Mutating a minibinder against a DUF559 domain-containing protein

The site posed a problem of mixed chemistry: a largely helical surface where nonpolar side chains, which favor burial, lay beside charged ones, which are costly to strip of water. The target was a DUF559 domain-containing protein from Hyphomicrobiales, and the starting design was an 82-residue helical minibinder. Every structure and every effect on binding came from computational prediction, not measurement.

Target sequence: MQGEPVRYQPPASHRSHAREMRKDATKAENLLWQAVRRSQLEGLSFRRQYPLDGYILDFVCFRPKLIVEVDGGQHAGSASDTRRDAHFRQNGFTVLRFWNDDVVRNIDGVCAQILAAVGKRR

Starting binder sequence: QDEDRAVVLILAFMLRILRREERRTGSAEYRQLAAELERFYRAAKRDPGSVDRRRVREILSRALERSTRRGAARAFYRFFAQ

Modelled complex:
């Protein structure tokens, strides 16, 4: 037990790893929220942690219909994500997913892809 | 109509990025690119279909060559390449 790199002594190493992943996810989600809140991304109105159709969405805009999810990699490509995304795409939403690292390292590029998606809806 | 809206939004956002890079770097080229893009932005607000997409791509290509924030310019380049 020791982690010389750890500032705390968790009961197990897996718990310490899970805490770091949660911190990264919270950091990325907060960074994206700071970029989109109060309609500051070119007038798009986003809600965060929004319950809809039995799911909780990281970010949703209704006009145009956009969903943005920020993934930490723990269930990337899961069957549950596939069903969720298909459901909302069938209901007219464009669904975008970004990795936590992409949000943290390149928030301007993430915002650019969100804006580009407005013009590519099908 | 959704594409027209996206054109205006994208130009506004790119202009903010170019102005930020001009302030950070002092680059006369960023100042010139931003001024040119601002003309397209003003025209697009009146008529998004009037935007010369090839010229916007040229501006983005110059920005890509000089910018450490290439992700935004690359995404917008692809939007205007269709």

Each candidate was made from the baseline, the best design up to that point, and compared with it. All mutations were in the binder.

The first candidate was R5M/A12G, in helix 1. The starting design had no reliable placement on the target, so Arg5 and Ala12 had no assignable contacts. The change decreased predicted affinity. The candidate could not be placed either, leaving no contacts to explain the loss.

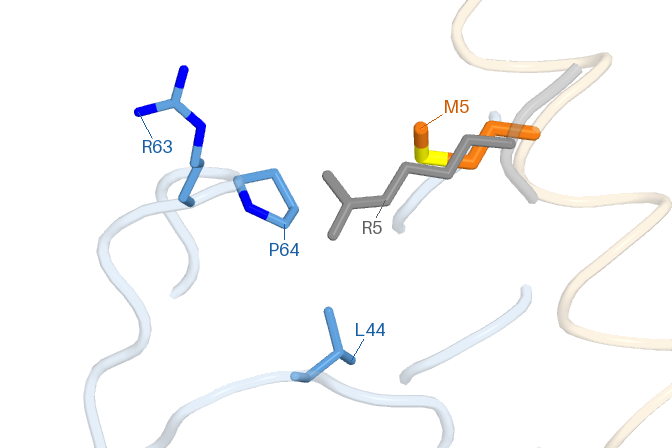
R5M with target Leu44, Arg63 and Pro64, showing the old side chain in gray, the new one in orange and the target's residues in blue. Only one of the repeated predictions is pictured each time, with dashes for its possible hydrogen bonds; some don't hold up in repeat predictions, and the text doesn't count them.

R69N replaced a loop arginine whose contacts were likewise unknown. The computed consequence for complex formation was a gain, and this became the baseline. The binder now had a defined position, with Asn69 grazing target Asn106 and Asp108. A short, neutral amide may have fitted this polar spot more easily than a long, charged side chain.

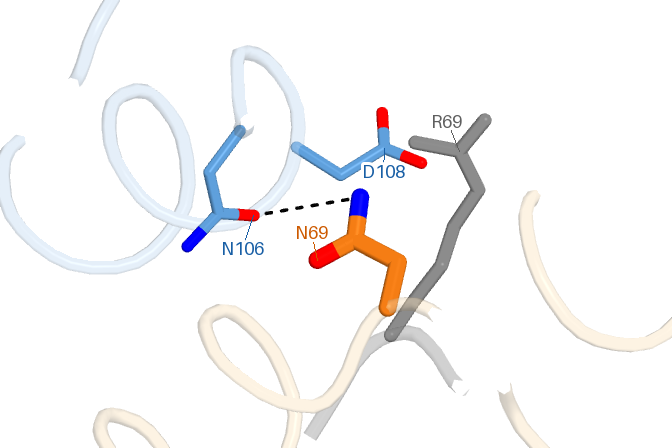
R69N with target Asn106 and Asp108.

F76H changed a helix 4 phenylalanine that rested against target Ala112 and Leu115. The modeled complex suggested much looser binding than the baseline's. No dependable placement remained, probably because the polar imidazole was a poor cover for these nonpolar side chains.

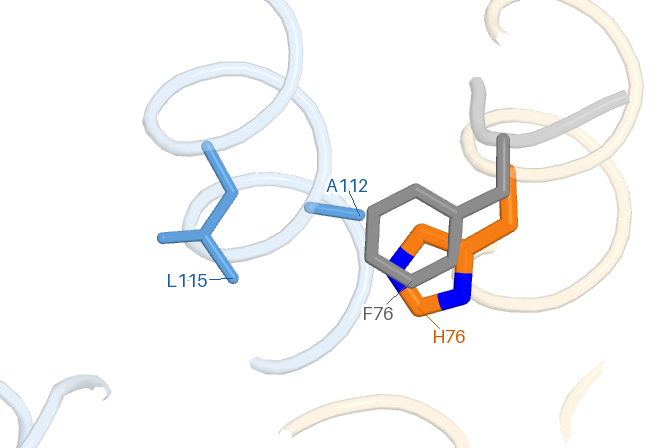
F76H overlaid on the baseline's pose, with target Ala112 and Leu115.

Next evaluated was Q1W, at the binder's N-terminus, where Gln1 made no lasting contact with the target. The result was a looser predicted binder. Its position on the target became uncertain, and the earlier contacts offered no explanation.

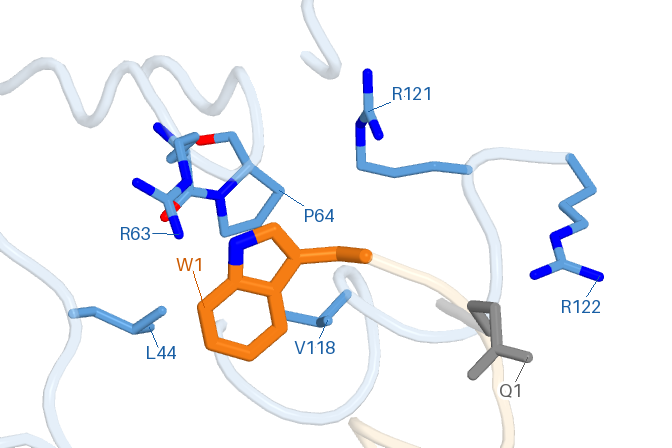
Q1W overlaid on the baseline's pose, with target residues including Pro64, Val118 and Arg121.

F13Q altered helix 1, where Phe13 lay against target Leu41, Glu42, Cys111 and Leu115. The mutation seemed to hurt predicted binding badly. The binder no longer docked convincingly. The ring had spanned a target loop and helix, and an amide presumably could not replace that largely nonpolar packing.

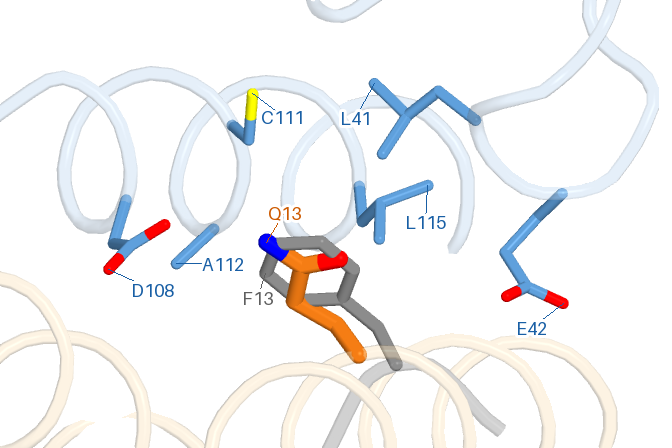
F13Q with target Leu41, Glu42, Cys111 and Leu115.

G71T added a side chain in helix 4, where Gly71 had brushed target Asn106 and Gly109. The modeled interaction lost strength against the baseline. No trustworthy pose emerged. A beta-branched residue may have crowded this close approach or disfavored a backbone shape that glycine allowed.

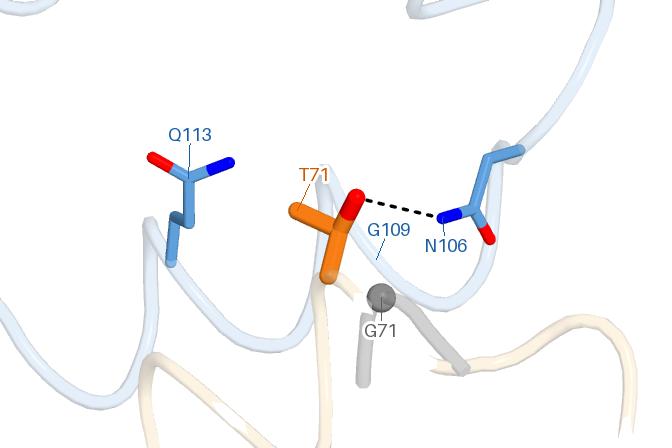
G71T with target Asn106, Gly109 and Gln113.

P48A/A75V changed loop residue Pro48, which had no persistent target contact, and Ala75 of helix 4, which sat against target Ala112 and Gln113. The pair increased predicted affinity and was carried forward. Val75 kept the same partners, while Ala48 stayed out of the interface. Fuller packing by valine was a plausible cause, although neither mutation was tested alone.

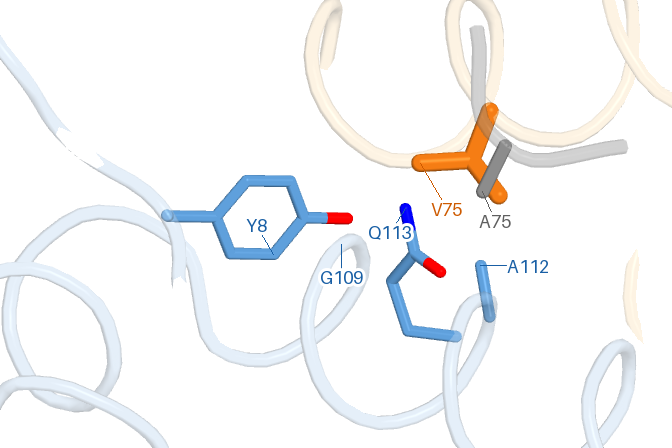
A75V with target Gly109, Ala112 and Gln113.

D2N/R16S removed two charges from helix 1. Asp2 had formed a salt bridge with target Arg121, while Arg16 had paired with target Glu42 and hydrogen-bonded to the Gln40 backbone. The predicted effect on complex formation was a large loss. The binder could not be positioned reliably. Losing the salt bridges probably mattered, but their contributions could not be separated.

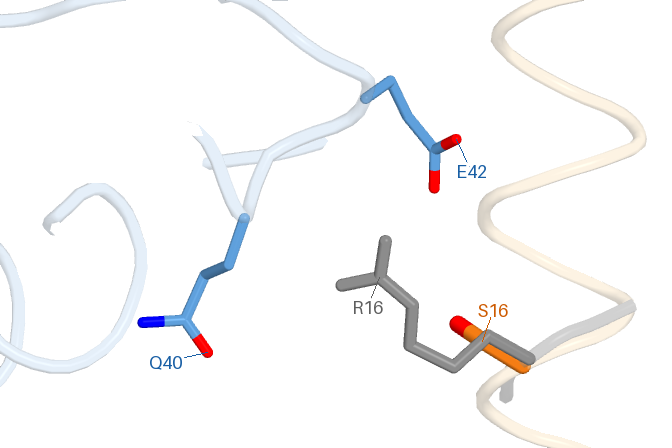
R16S overlaid on the baseline's pose, with target Gln40 and Glu42.

D2L replaced only Asp2, the partner of target Arg121. Modeling indicated that it loosened binding. Leu2 still leaned on Arg121 but could not form the salt bridge, and binder Leu9 lost its packing with target Val118. Either loss could have accounted for the result in this baseline.

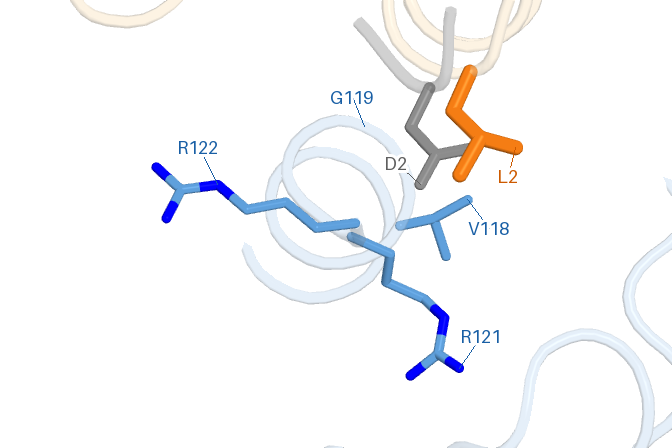
D2L with target Val118, Gly119, Arg121 and Arg122.

I17V shortened a helix 1 isoleucine that pressed against target Asp108. The resulting binder was predicted to be tighter and became the baseline. Val17 only skimmed Asp108, and binder Phe76 gained packing against target Leu115. Less nonpolar bulk beside the carboxylate may have let the neighboring side chains settle better.

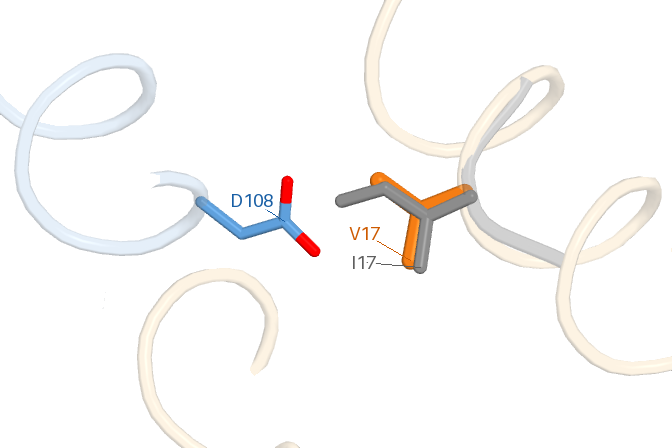
I17V with target Asp108.

L9I/F76I changed Leu9 in helix 1, which contacted target Glu42 and Leu115, and Phe76 in helix 4, which covered target Ala112 and Leu115. The pair appeared very damaging to computed binding. The complex lost its defined arrangement. Both replacements were nonpolar, which suggested that shape mattered at one or both positions.

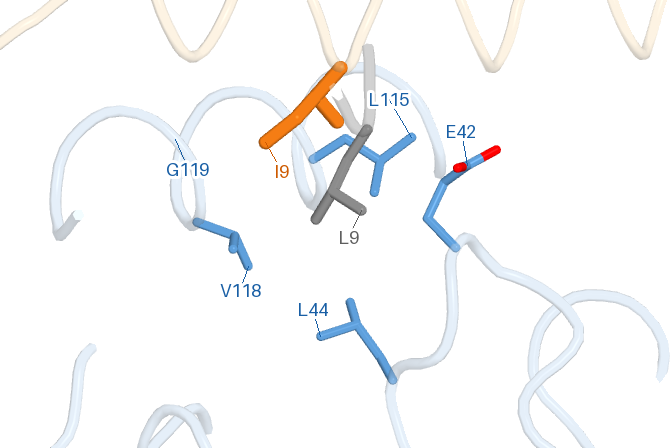
L9I with target Glu42, Leu44, Leu115 and Val118.

F13Y/N69R added a hydroxyl to Phe13, amid target Leu41, Glu42, Cys111 and Leu115, and restored arginine at loop residue Asn69, by then hydrogen-bonded to target Asp108. The modeled interaction was far weaker than the baseline's. Yet Tyr13 kept those neighbors and added a hydrogen bond to Asp108 and a backbone hydrogen bond with Glu42. Arg69 formed a salt bridge with Asp108, and binder Ile10 reached target Ala116. These added contacts did not explain the loss. Burying the hydroxyl may have been costly, and arginine had already fared worse than asparagine at position 69.

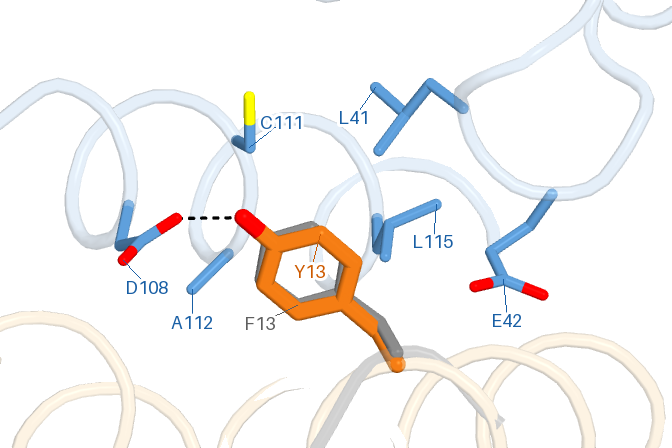
F13Y with target Leu41, Glu42, Asp108, Cys111 and Leu115.

E3N/F13M changed two helix 1 residues: Glu3, which lightly touched target Gly119, and Phe13, between the target's loop and helix. The change lowered predicted affinity. Asn3 made no stable contact, and Met13 lay against target Asp108, Cys111, Ala112 and Leu115, giving up Leu41 and Glu42. Helix 1 packing shifted toward target Gly119 and Ala112, while binder Ala6, Phe76 and Phe79 lost their packing with target Val118, Leu115 and Ala116, respectively. Flexible methionine may have held the interface in register less well than the ring, though E3N could have contributed.

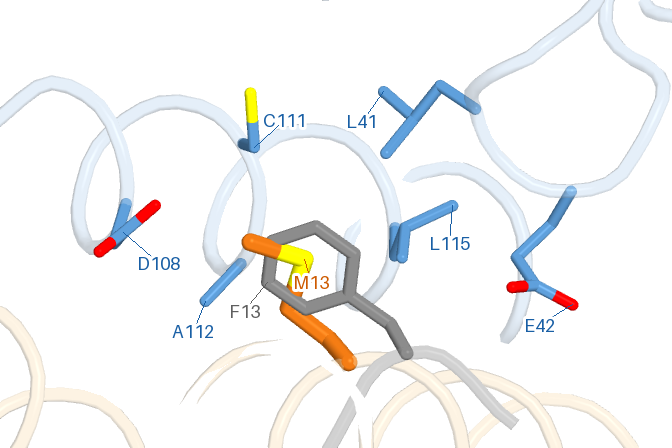
F13M with target Leu41, Glu42, Asp108, Cys111, Ala112 and Leu115.

F79W enlarged a helix 4 aromatic residue that rested on target Ala116. The computed outcome was a gain in binding, and the mutation was kept. Trp79 preserved the packing and added a hydrogen bond to the Ala116 backbone, although binder Ile10 eased away from target Leu115. The indole NH, a donor that phenylalanine lacks, was the likely advantage.

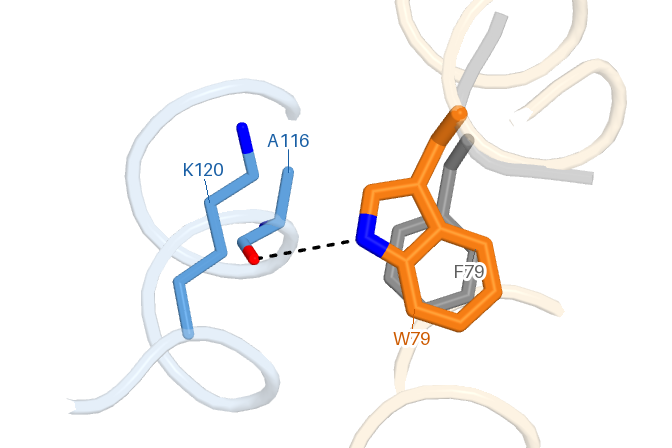
F79W with target Ala116 and Lys120.

E22A/A72L changed Glu22 in helix 1, which had no regular target partner, and Ala72 in helix 4, which abutted target Asp108. The model pointed to greatly loosened binding. No credible docking remained. Leucine may have been too large for the space beside Asp108, though an effect of E22A on the binder itself could not be excluded.

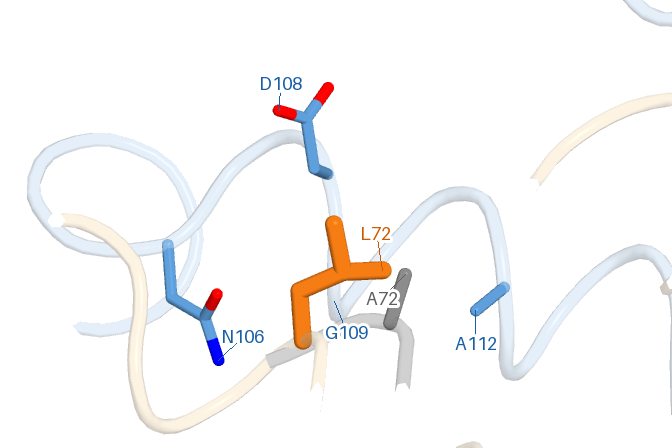
A72L with target Asn106, Asp108, Gly109 and Ala112.

D2L/A72P was then evaluated. By this stage Asp2 made only glancing contact with target Val118, Gly119 and Arg121, and Ala72 still sat against target Asp108. The candidate was a tighter predicted binder and became the baseline. Leu2 grazed target Pro64, Val118 and Gly119, while Pro72 packed against both Asp108 and Ala112. Binder Phe13 also reached target Ala112. Since D2L alone had been unfavorable earlier, proline was the likelier cause, perhaps by adding compact packing near the start of helix 4, where its rigid backbone could be tolerated.

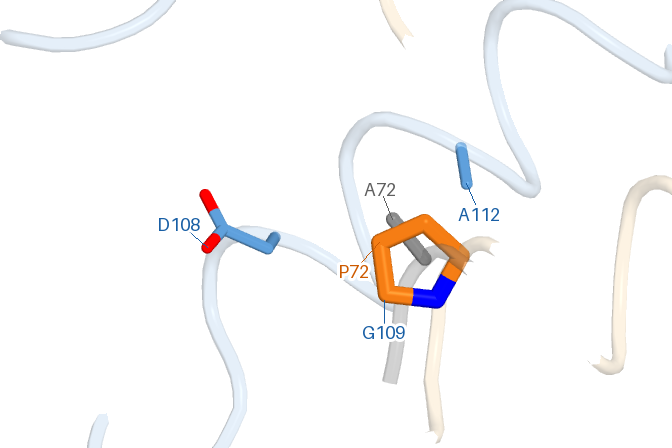
A72P with target Asp108, Gly109 and Ala112.

I10L moved the branch point of a helix 1 side chain that just reached target Leu115 and Ala116. It seemed to harm predicted binding severely. Leu10 packed against Leu115, but binder Leu9 lost its hold on target Leu115 and Val118, and binder Ala6 slid from Val118 to Gly119. One closer contact apparently came at the cost of displacing its neighbors.

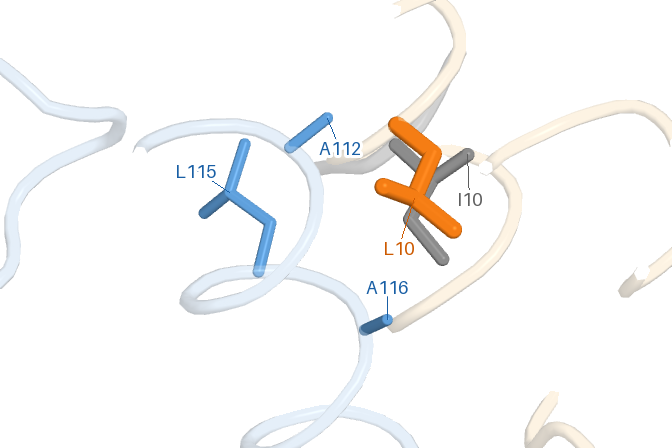
I10L with target Ala112, Leu115 and Ala116.

L2D/S50A restored aspartate at Leu2, on the fringe of target Pro64, Val118 and Gly119, and changed loop residue Ser50, which had no sustained target contact. The modeled interaction kept about the same strength, and the baseline was retained. Asp2 brushed Val118 and Gly119 without regaining its salt bridge, and Ala50 stayed clear. This suggested that position 2 now mattered little and that Pro72 had supplied the earlier gain.

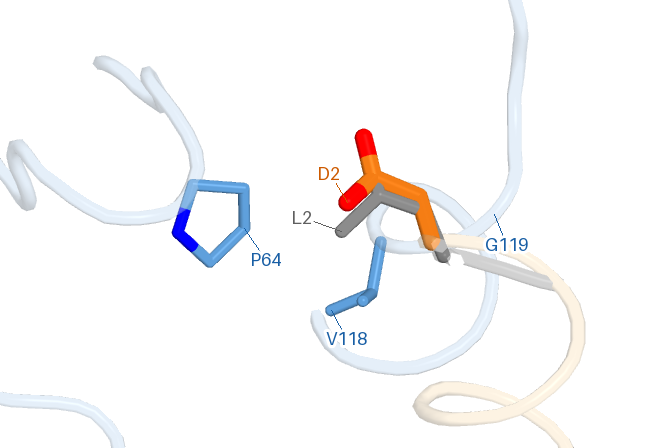
L2D with target Pro64, Val118 and Gly119.

Y30L/P72L replaced Tyr30 in helix 2, which made no consistent target contact, and Pro72, which lay against target Asp108 and Ala112. The change sharply decreased predicted affinity. The binder's placement again became unreliable. Both candidates with Leu72 had now fared very poorly, consistent with crowding, although each carried a second mutation.

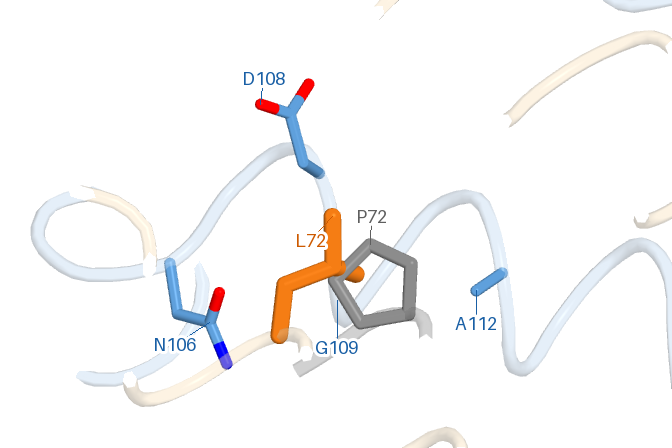
P72L with target Asn106, Asp108, Gly109 and Ala112.

The best design overall was the baseline established by D2L/A72P, which carried D2L/I17V/P48A/R69N/A72P/A75V/F79W relative to the start. It was predicted to bind far better than the starting design, and its interface was modeled with confidence.

Final binder sequence: QLEDRAVVLILAFMLRVLRREERRTGSAEYRQLAAELERFYRAAKRDAGSVDRRRVREILSRALERSTNRGPARVFYRWFAQ

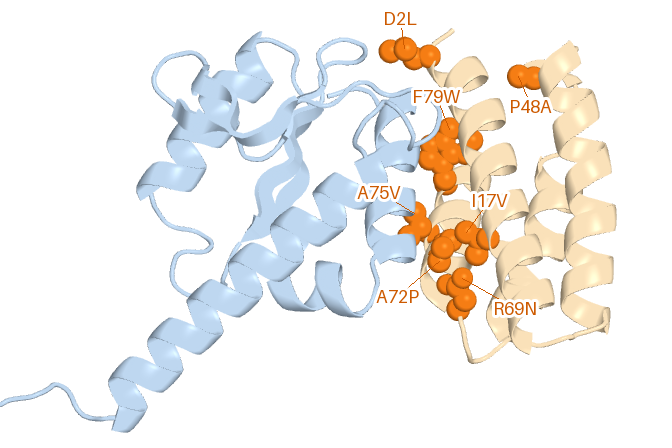
The final complex, with the target in pale blue, the binder in pale orange and side chains that differ from the start as orange spheres.

Taken together, the predictions favored a binder that covered the target's nonpolar surface around Ala112 and Leu115 with helices 1 and 4. On helix 1, they favored phenylalanine at position 13, reaching from target Leu41 and Glu42 to Cys111, Ala112 and Leu115. Alongside it, small Ala6 met target Val118 and Leu9 met Glu42, Leu115 and Val118, an arrangement preserved by isoleucine at position 10. Binder Arg16 and Arg20 supplied positive charges for target Glu42 and Asp108, respectively, though neither was tested alone.

On helix 4, the predictions favored a compact proline at position 72 against target Asp108 and Ala112, a nonpolar ring at 76 over Ala112 and Leu115, and tryptophan at 79 to pack against Ala116 and hydrogen-bond to its backbone. Valine at 75, against target Ala112 and Gln113, was part of a favorable pair. Near target Asp108, the shorter Val17 and Asn69 were preferred to the original residues.

The predictions argued against polar replacements for binder Phe13 or Phe76, threonine in place of Gly71 and, less certainly, a bulky residue at 72 or the loss of Arg16. They also warned against treating leucine and isoleucine as interchangeable in the interface, or assuming that extra hydrogen bonds and salt bridges would make a design better.